A helical minibinder against a bacterial MazE family transcriptional regulator

The target, a bacterial MazE family transcriptional regulator, has the sequence: MSEAFEPEAGDLIWTDFDPRTGREQGGRRPALVVSPLAFWRASGFAIVCPITSRIRPFGTSVVLPTGLKLGGEILTSHVRSIDTLARPILPVGQAVPSSVLDEVRAKLAALIGLT

The starting design, a minibinder of 78 residues, has the sequence: QPYEGSSWLILFMILQVREGAREMREAGESEAAVRRLVRLNREEIADISRRRFRSPEEVFAAVRRTPFFQELMAFRAR

Computed backbone of the complex, before any changes:
């Protein structure tokens, strides 16, 4: 008996960012959910930042803290929306600390000029 | 969970116009058509940014009614 996964801000997820290429061999990519759960419930969309294993952070990225189920850095400049009905998401089973989520959200606001 | 007014709507609309413009250019749409979509998006963001919403459902309902979103979805359905 499994329960459907509902993406909450701070959740780490797996998703396929480019399923139309067909060239990826079932490759999943990690991402951070930055949108609130209520947004997903109303729309079916989640706003996410991809995570890469590169360890050379840029000013627009956030390095994941040690001790999590996955490592690397969150690419805030690569933020995108995902239609989760068309592109399934899977839980990693862990959320980032609130301080990490806050930093990512602040960088997103600065990057796109929201006031 | 605190609702932050129109912030998520604005971010969502920005992401949708970026993706929509790219899709239109890849499909060979004219730059005039792309500029029209971008203009609609900017006008709707300005209007929505002055409003207050009471729930995420109200936010997305507002997005779905915009000429920007309707034109983008019609393009994608082709």

The site on the target combines helix residues (A38, F39, A42, S43, R105, I112), strand residues (F45, I47, R80, S81) and loop residues (V34, S35, P36, V79, L114) in a largely nonpolar surface. The binder meets it with W8, I10, L11, F12, L15 and Q16 from its first helix, and P56, E57 and F60 from its third.

All structures and binding outcomes here are computed predictions, not measurements. Each variant is made from the working design, the best up to that point, and compared with it. Changes always refer to the binder.

I10→T/P56→R/F60→A is disfavored by the calculation. In the starting design, I10 on the first helix rests against target L114, while on the third helix P56 meets target A38 and F60 covers target S43 and F45. The variant cannot be placed reliably, so its contacts are unknown. Trading these nonpolar side chains for polar, charged or much smaller ones plausibly costs packing, though no single change can be blamed.

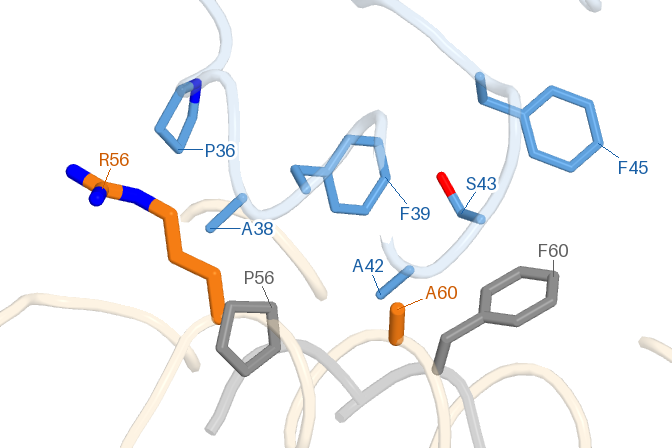
P56→R/F60→A near target A38, S43 and F45, with old side chains in gray, new ones in orange and target residues in blue. These views use one predicted model apiece and draw its polar contacts as dashes; some don't hold up in repeat predictions, and the text doesn't count them.

F12→V/Q16→D is strongly disfavored. Both positions lie on the first helix, where F12 fits against target F39, F45 and S81, and Q16 forms a hydrogen bond to that same serine. No dependable model of the new complex emerges. Valine lacks the reach and flat face of a phenyl ring, and aspartate is shorter than glutamine, so either may fall short of its partners.

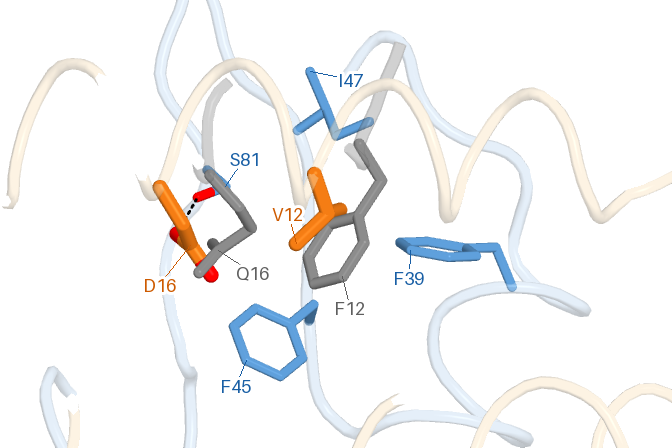
F12→V/Q16→D beside target F39, F45, I47 and S81.

Q16→M leaves predicted binding about the same, and the starting design stays. Methionine gives up the hydrogen bond to target S81 and only grazes that residue and target F45. Meanwhile, binder R18 gains a hydrogen bond to the backbone of target V79, and binder E19 bonds to target S81, including its backbone. These new interactions may compensate for the lost one.

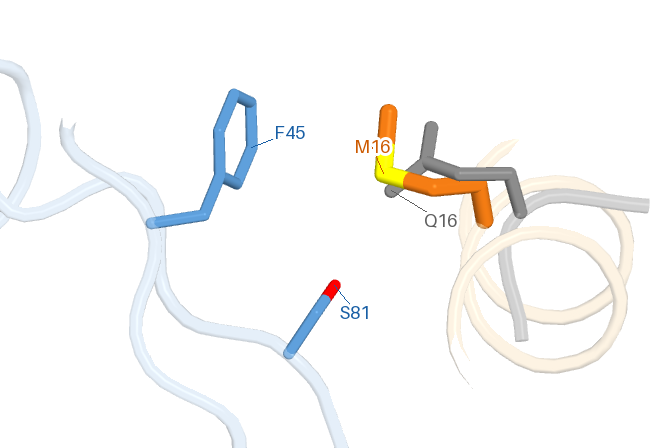
Q16→M next to target F45 and S81.

With L15→Y, the calculation strongly disfavors the variant. L15, on the first helix, nestles among target I47, V79, R80 and S81, mostly strand residues. With tyrosine there, the binder's position becomes uncertain. Because this change stands alone, it shows that position 15 is sensitive; the likely reason is that a space suited to leucine cannot take a long, rigid ring tipped with a hydroxyl.

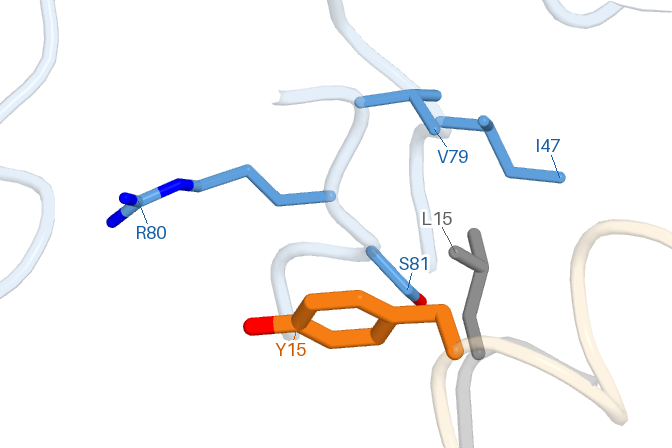
L15→Y among target I47, V79, R80 and S81.

E19→D makes no appreciable difference and is not kept. Both acids, one helical turn beyond binder L15, make only glancing contact with target R80 and S81. Binder R18 again gains a hydrogen bond to the backbone of target V79, a reminder that an extra modelled bond need not improve a design.

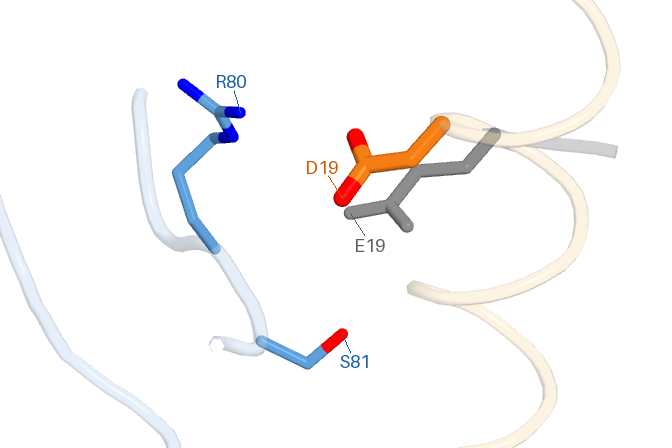
E19→D near target R80 and S81.

L15→F/E19→R/E57→Q is heavily disfavored. It replaces the leucine seated against target I47 and V79 through S81, reverses a charge near target R80, and neutralizes the third-helix glutamate lying against target A42. The resulting arrangement is too uncertain to read. A poorly fitting ring at position 15 would agree with the tyrosine result, but repulsion between the new arginine and target R80 could also contribute.

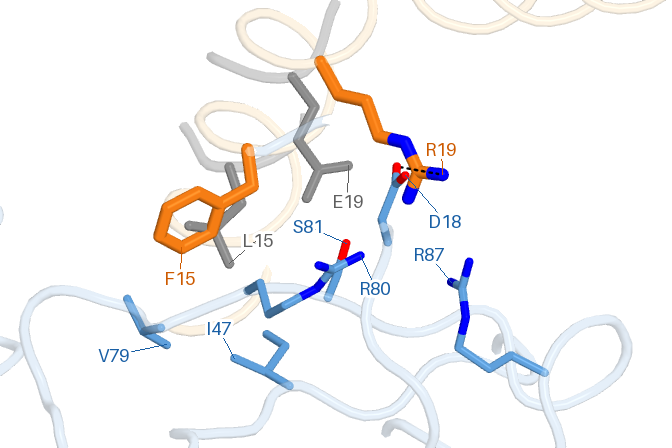
L15→F/E19→R with target I47, V79, R80 and S81.

For I14→V/R42→E, the calculation shows no real preference, and the working design stands. I14 on the first helix only brushes target I112, and the shorter valine loses that touch. Position 42, on the binder's second helix, makes no lasting contact with either charge, which probably explains why the reversal is tolerated.

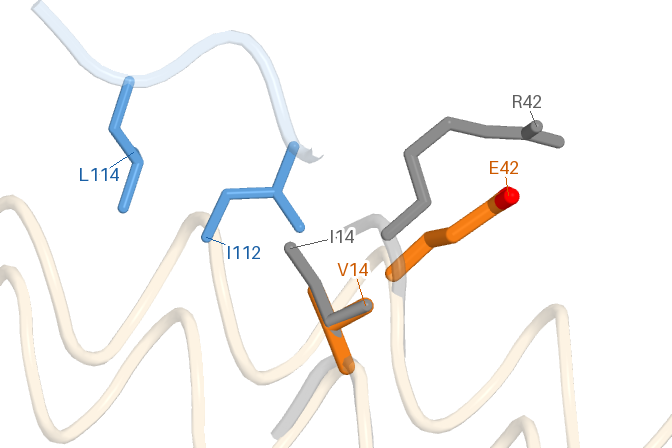
I14→V/R42→E, with target I112 and L114.

S7→V/F69→W is favored by the calculation and becomes the working design. On the first helix, valine settles against target L114, which serine hardly reaches. On the fourth, tryptophan meets target F45, whereas the smaller phenylalanine has no steady partner on the target; binder F60 gives up its own contact with F45 in this model. Both changes bring nonpolar surface to nonpolar partners, a plausible source of the gain, though this variant does not separate them.

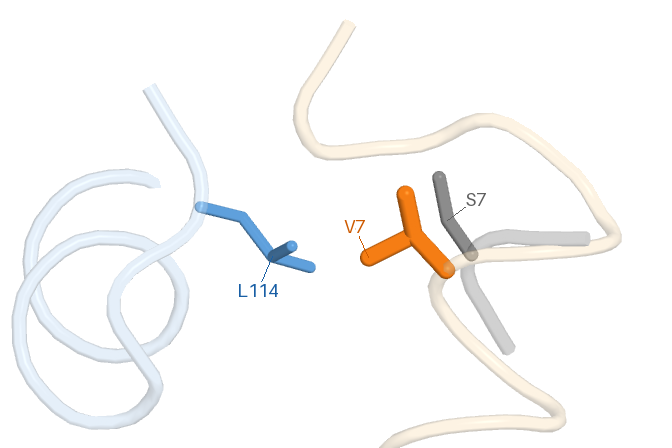
S7→V beside target L114.

Q16→E/R22→T/E44→G is also favored, and all three changes are carried forward. Glutamate retains glutamine's length and the hydrogen bond to target S81. Further along the first helix, threonine gives up the salt bridge from R22 to target D18, while position 44 on the second helix stays clear of the target. A charged acceptor might suit the serine better, but the contacts do not explain the improvement.

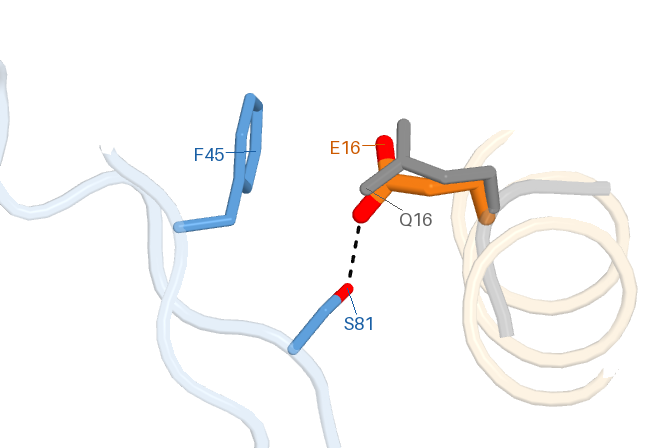
Q16→E next to target F45 and S81.

E19→L/E57→G/F60→W is disfavored. Leucine loses the faint contacts of E19 with target R20 and R80, and glycine keeps little of the packing of E57 against target A42. Tryptophan preserves the contacts F60 now makes with target S43 and F45, adding packing and a backbone hydrogen bond at target A42, but binder W8 parts from target F39. The losses, perhaps with glycine's tendency to loosen a helix, seem to outweigh the additions.

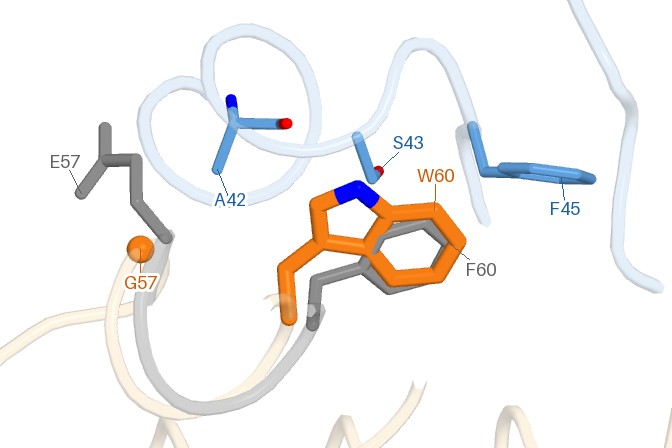
F60→W/E57→G near target A42, S43 and F45.

W8→V/F12→V/E23→Q is disfavored by a wide margin. In the working design, W8 spreads across target V34, S35, P36, F39, I47 and R105, and F12 adjoins it against target F39, F45 and S81. Further along the same helix, E23 forms a salt bridge with target R20. The variant has no trustworthy placement. Shrinking both rings probably hollows out the interface, and removing the charge may add to the cost.

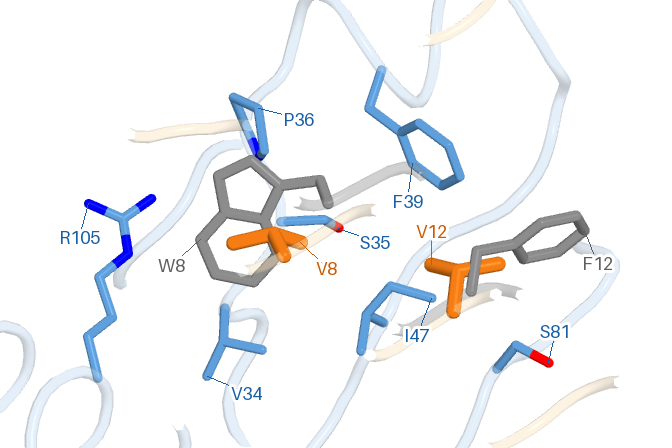
W8→V/F12→V with target V34, S35, P36, F39, I47, S81 and R105.

F12→V/E16→S/R18→T is likewise strongly disfavored. It removes the ring that meets target F39 and F45, shortens the hydrogen-bonding partner of target S81, and replaces an arginine that only skims target S77. The new contacts cannot be assigned. Valine at position 12 recurs in poor variants, which suggests that it is too small or ill suited to the helix, although it never appears alone.

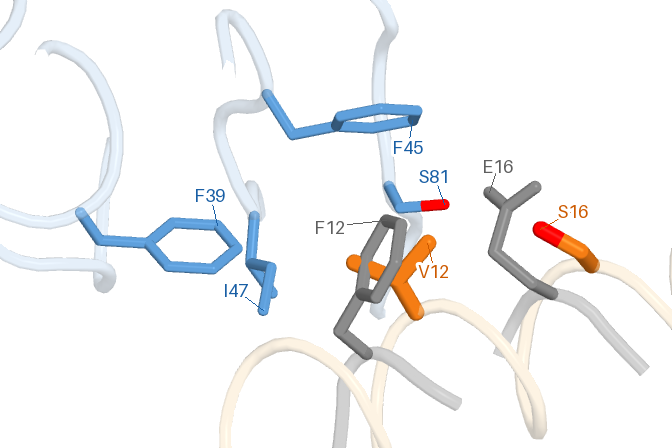
F12→V/E16→S beside target F39, F45, I47 and S81.

L9→F is strongly favored by the calculation and joins the working design. Leucine at this first-helix position scarcely reaches target F39, whereas phenylalanine lies against it. As the only change, it can take the credit. Binder W8 and F12 already touch the same target residue, so the added ring probably extends an aromatic cluster around F39 and shields more of it from water.

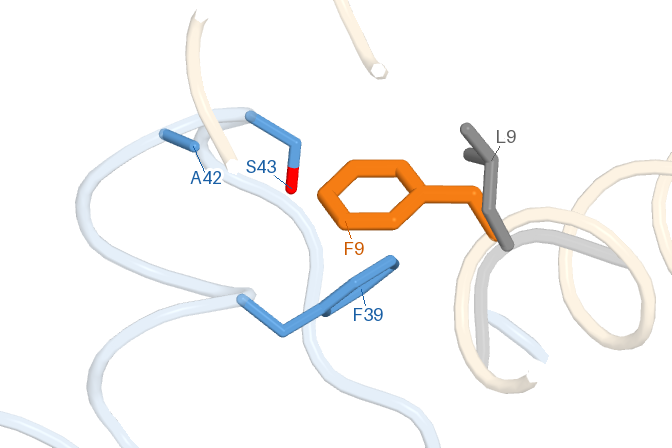
L9→F near target F39, A42 and S43.

With E16→F/P56→V, the result is strongly disfavored. Valine preserves proline's contacts with target A38 and A42, while phenylalanine exchanges the hydrogen bond to target S81 for packing against target F45. Binder F9 gains contact with target S43, but binder L15 loses target I47. Since methionine sheds the same hydrogen bond harmlessly in an earlier design, that loss may not be the whole cause. The ring could displace the first helix, or removing proline could alter the third.

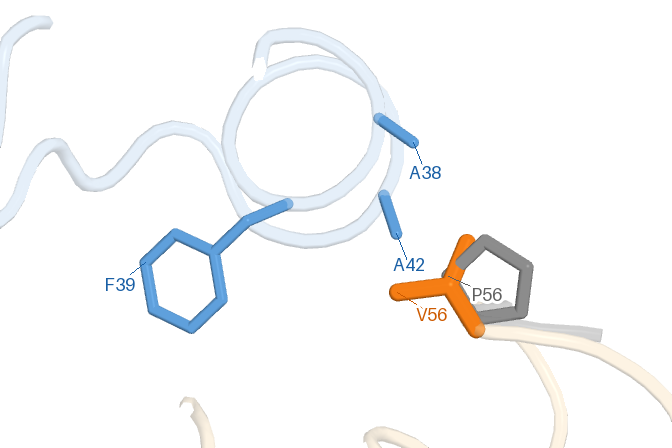
P56→V beside target A38, F39 and A42.

V7→G is neither favored nor disfavored, so valine stays. Glycine gives up the contact with target L114, which therefore seems to contribute little in this design. This hints that W69 matters more in the earlier S7→V/F69→W pair, although the tryptophan is not tested alone.

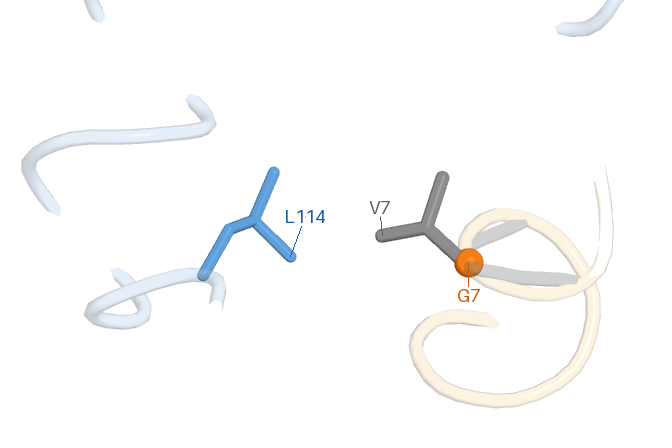
V7→G next to target L114.

P67→A leaves the prediction essentially unchanged and is not adopted. Neither residue at this fourth-helix position holds a contact with the target. Alanine generally suits a helix better than proline does, but any such benefit does not show in the computed binding.

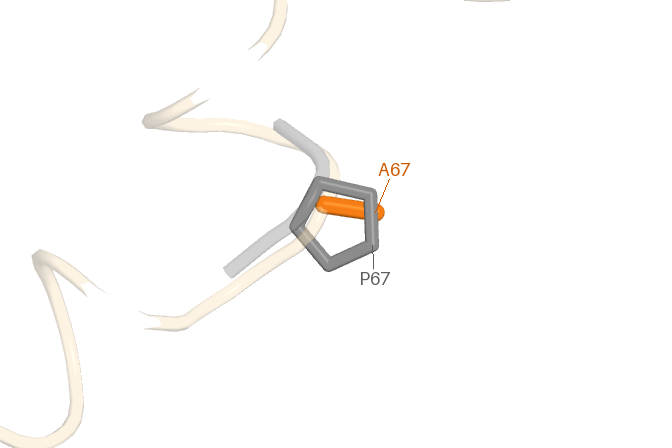
P67→A, with no target residue close enough to be drawn.

L11→D/L15→D/E16→Q is sharply disfavored. On the first helix, L11 rests against target I47 and I112, and L15 against target I47 and V79 through S81. The variant's binding geometry is unresolved. Glutamine merely restores an earlier hydrogen-bonding partner for target S81, so the aspartates are the likelier cause: burying short, charged side chains against a nonpolar surface strips them of water and offers little in return.

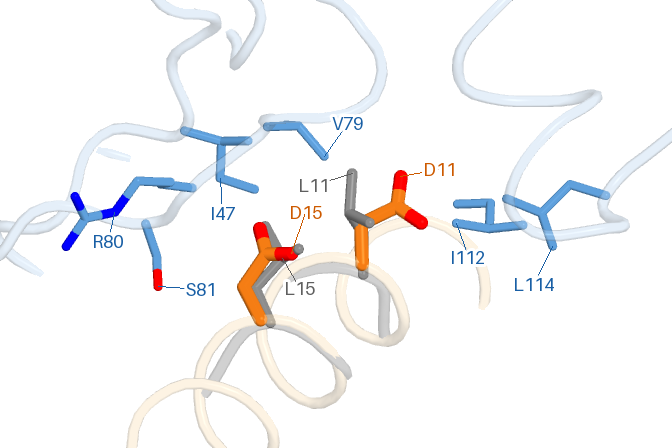
L15→D/L11→D, laid onto the earlier design's pose, with target I47, V79, R80, S81 and I112.

For F9→M/L15→K/R18→Q, the calculation again strongly disfavors the variant. The ring facing target F39 is removed, a positive charge replaces the leucine beside target I47 and R80, and an arginine with only a slight touch on target V79 becomes neutral. No reliable complex is predicted. Both a thinner aromatic cluster and a buried lysine are reasonable explanations, and their effects cannot be separated.

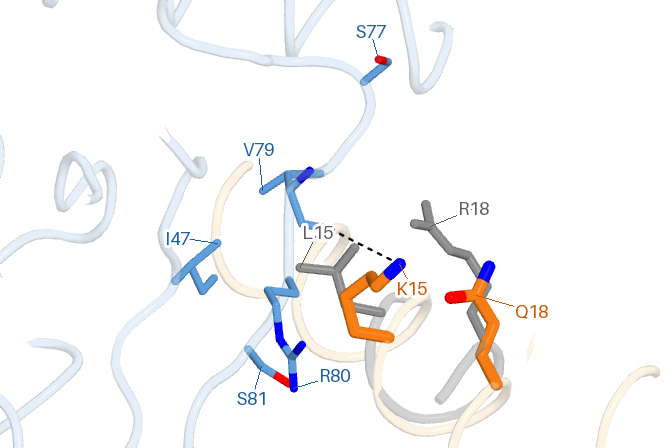
L15→K/R18→Q among target I47, S77, V79, R80 and S81.

F12→M comes out about level with the working design, which keeps phenylalanine. Methionine maintains the packing against target F39 and F45 and loses only the contact with target S81. Position 12 therefore appears to need nonpolar bulk and reach more than an aromatic ring as such.

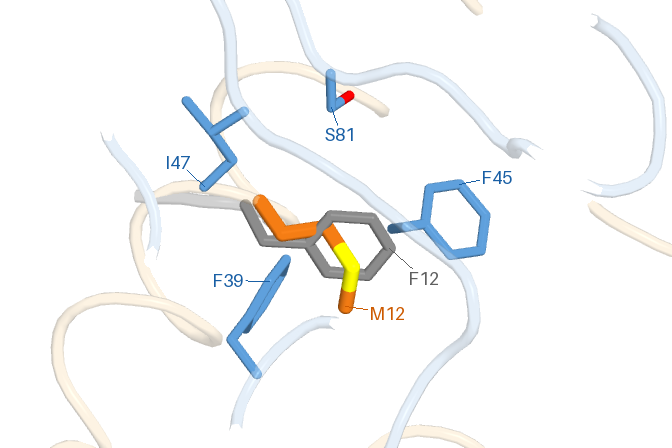
F12→M beside target F39, F45, I47 and S81.

The best design overall carries S7→V/L9→F/Q16→E/R22→T/E44→G/F69→W. The calculation strongly favors it over the start and models its interface with confidence. Its sequence is: QPYEGSVWFILFMILEVREGATEMREAGESEAAVRRLVRLNREGIADISRRRFRSPEEVFAAVRRTPFWQELMAFRAR

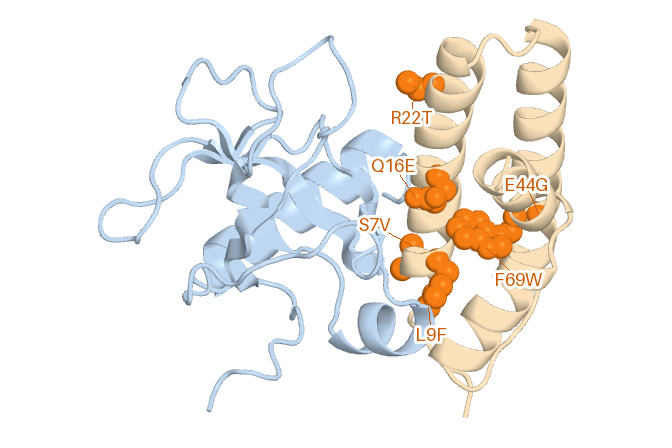
The whole final complex, with the target in pale blue, the binder in pale orange and side chains that differ from the start as orange spheres.

Against this target, the predictions favor a first helix with a broad nonpolar face. Binder W8, F9 and F12 gather around target F39, with W8 extending to the target's V34 to P36 loop and R105. Phenylalanine at position 9 is the clearest single gain, and position 12 accepts phenylalanine or methionine. Beside this cluster, leucines at 11 and 15 cover target I47 and its surroundings.

Polar contacts lie further along that helix: E16 forms a hydrogen bond to target S81, and E26, never varied, pairs with target R23 in the final model. Binder P56, E57 and F60 cover target A38, A42 and S43, and W69 reaches target F45, though the evidence for these four comes only from combined changes. Binder positions 7, 14, 42 and 67 appear tolerant, as does 19 for an exchange of acids.

The predictions argue most directly against tyrosine at position 15. Combined changes also warn against phenylalanine or a charge there, aspartate at 11, valine at 8 or 12, and a ring or a short polar side chain at 16. What they favor is nonpolar bulk matched to each part of the site, with large side chains around target F39 and leucine against target I47.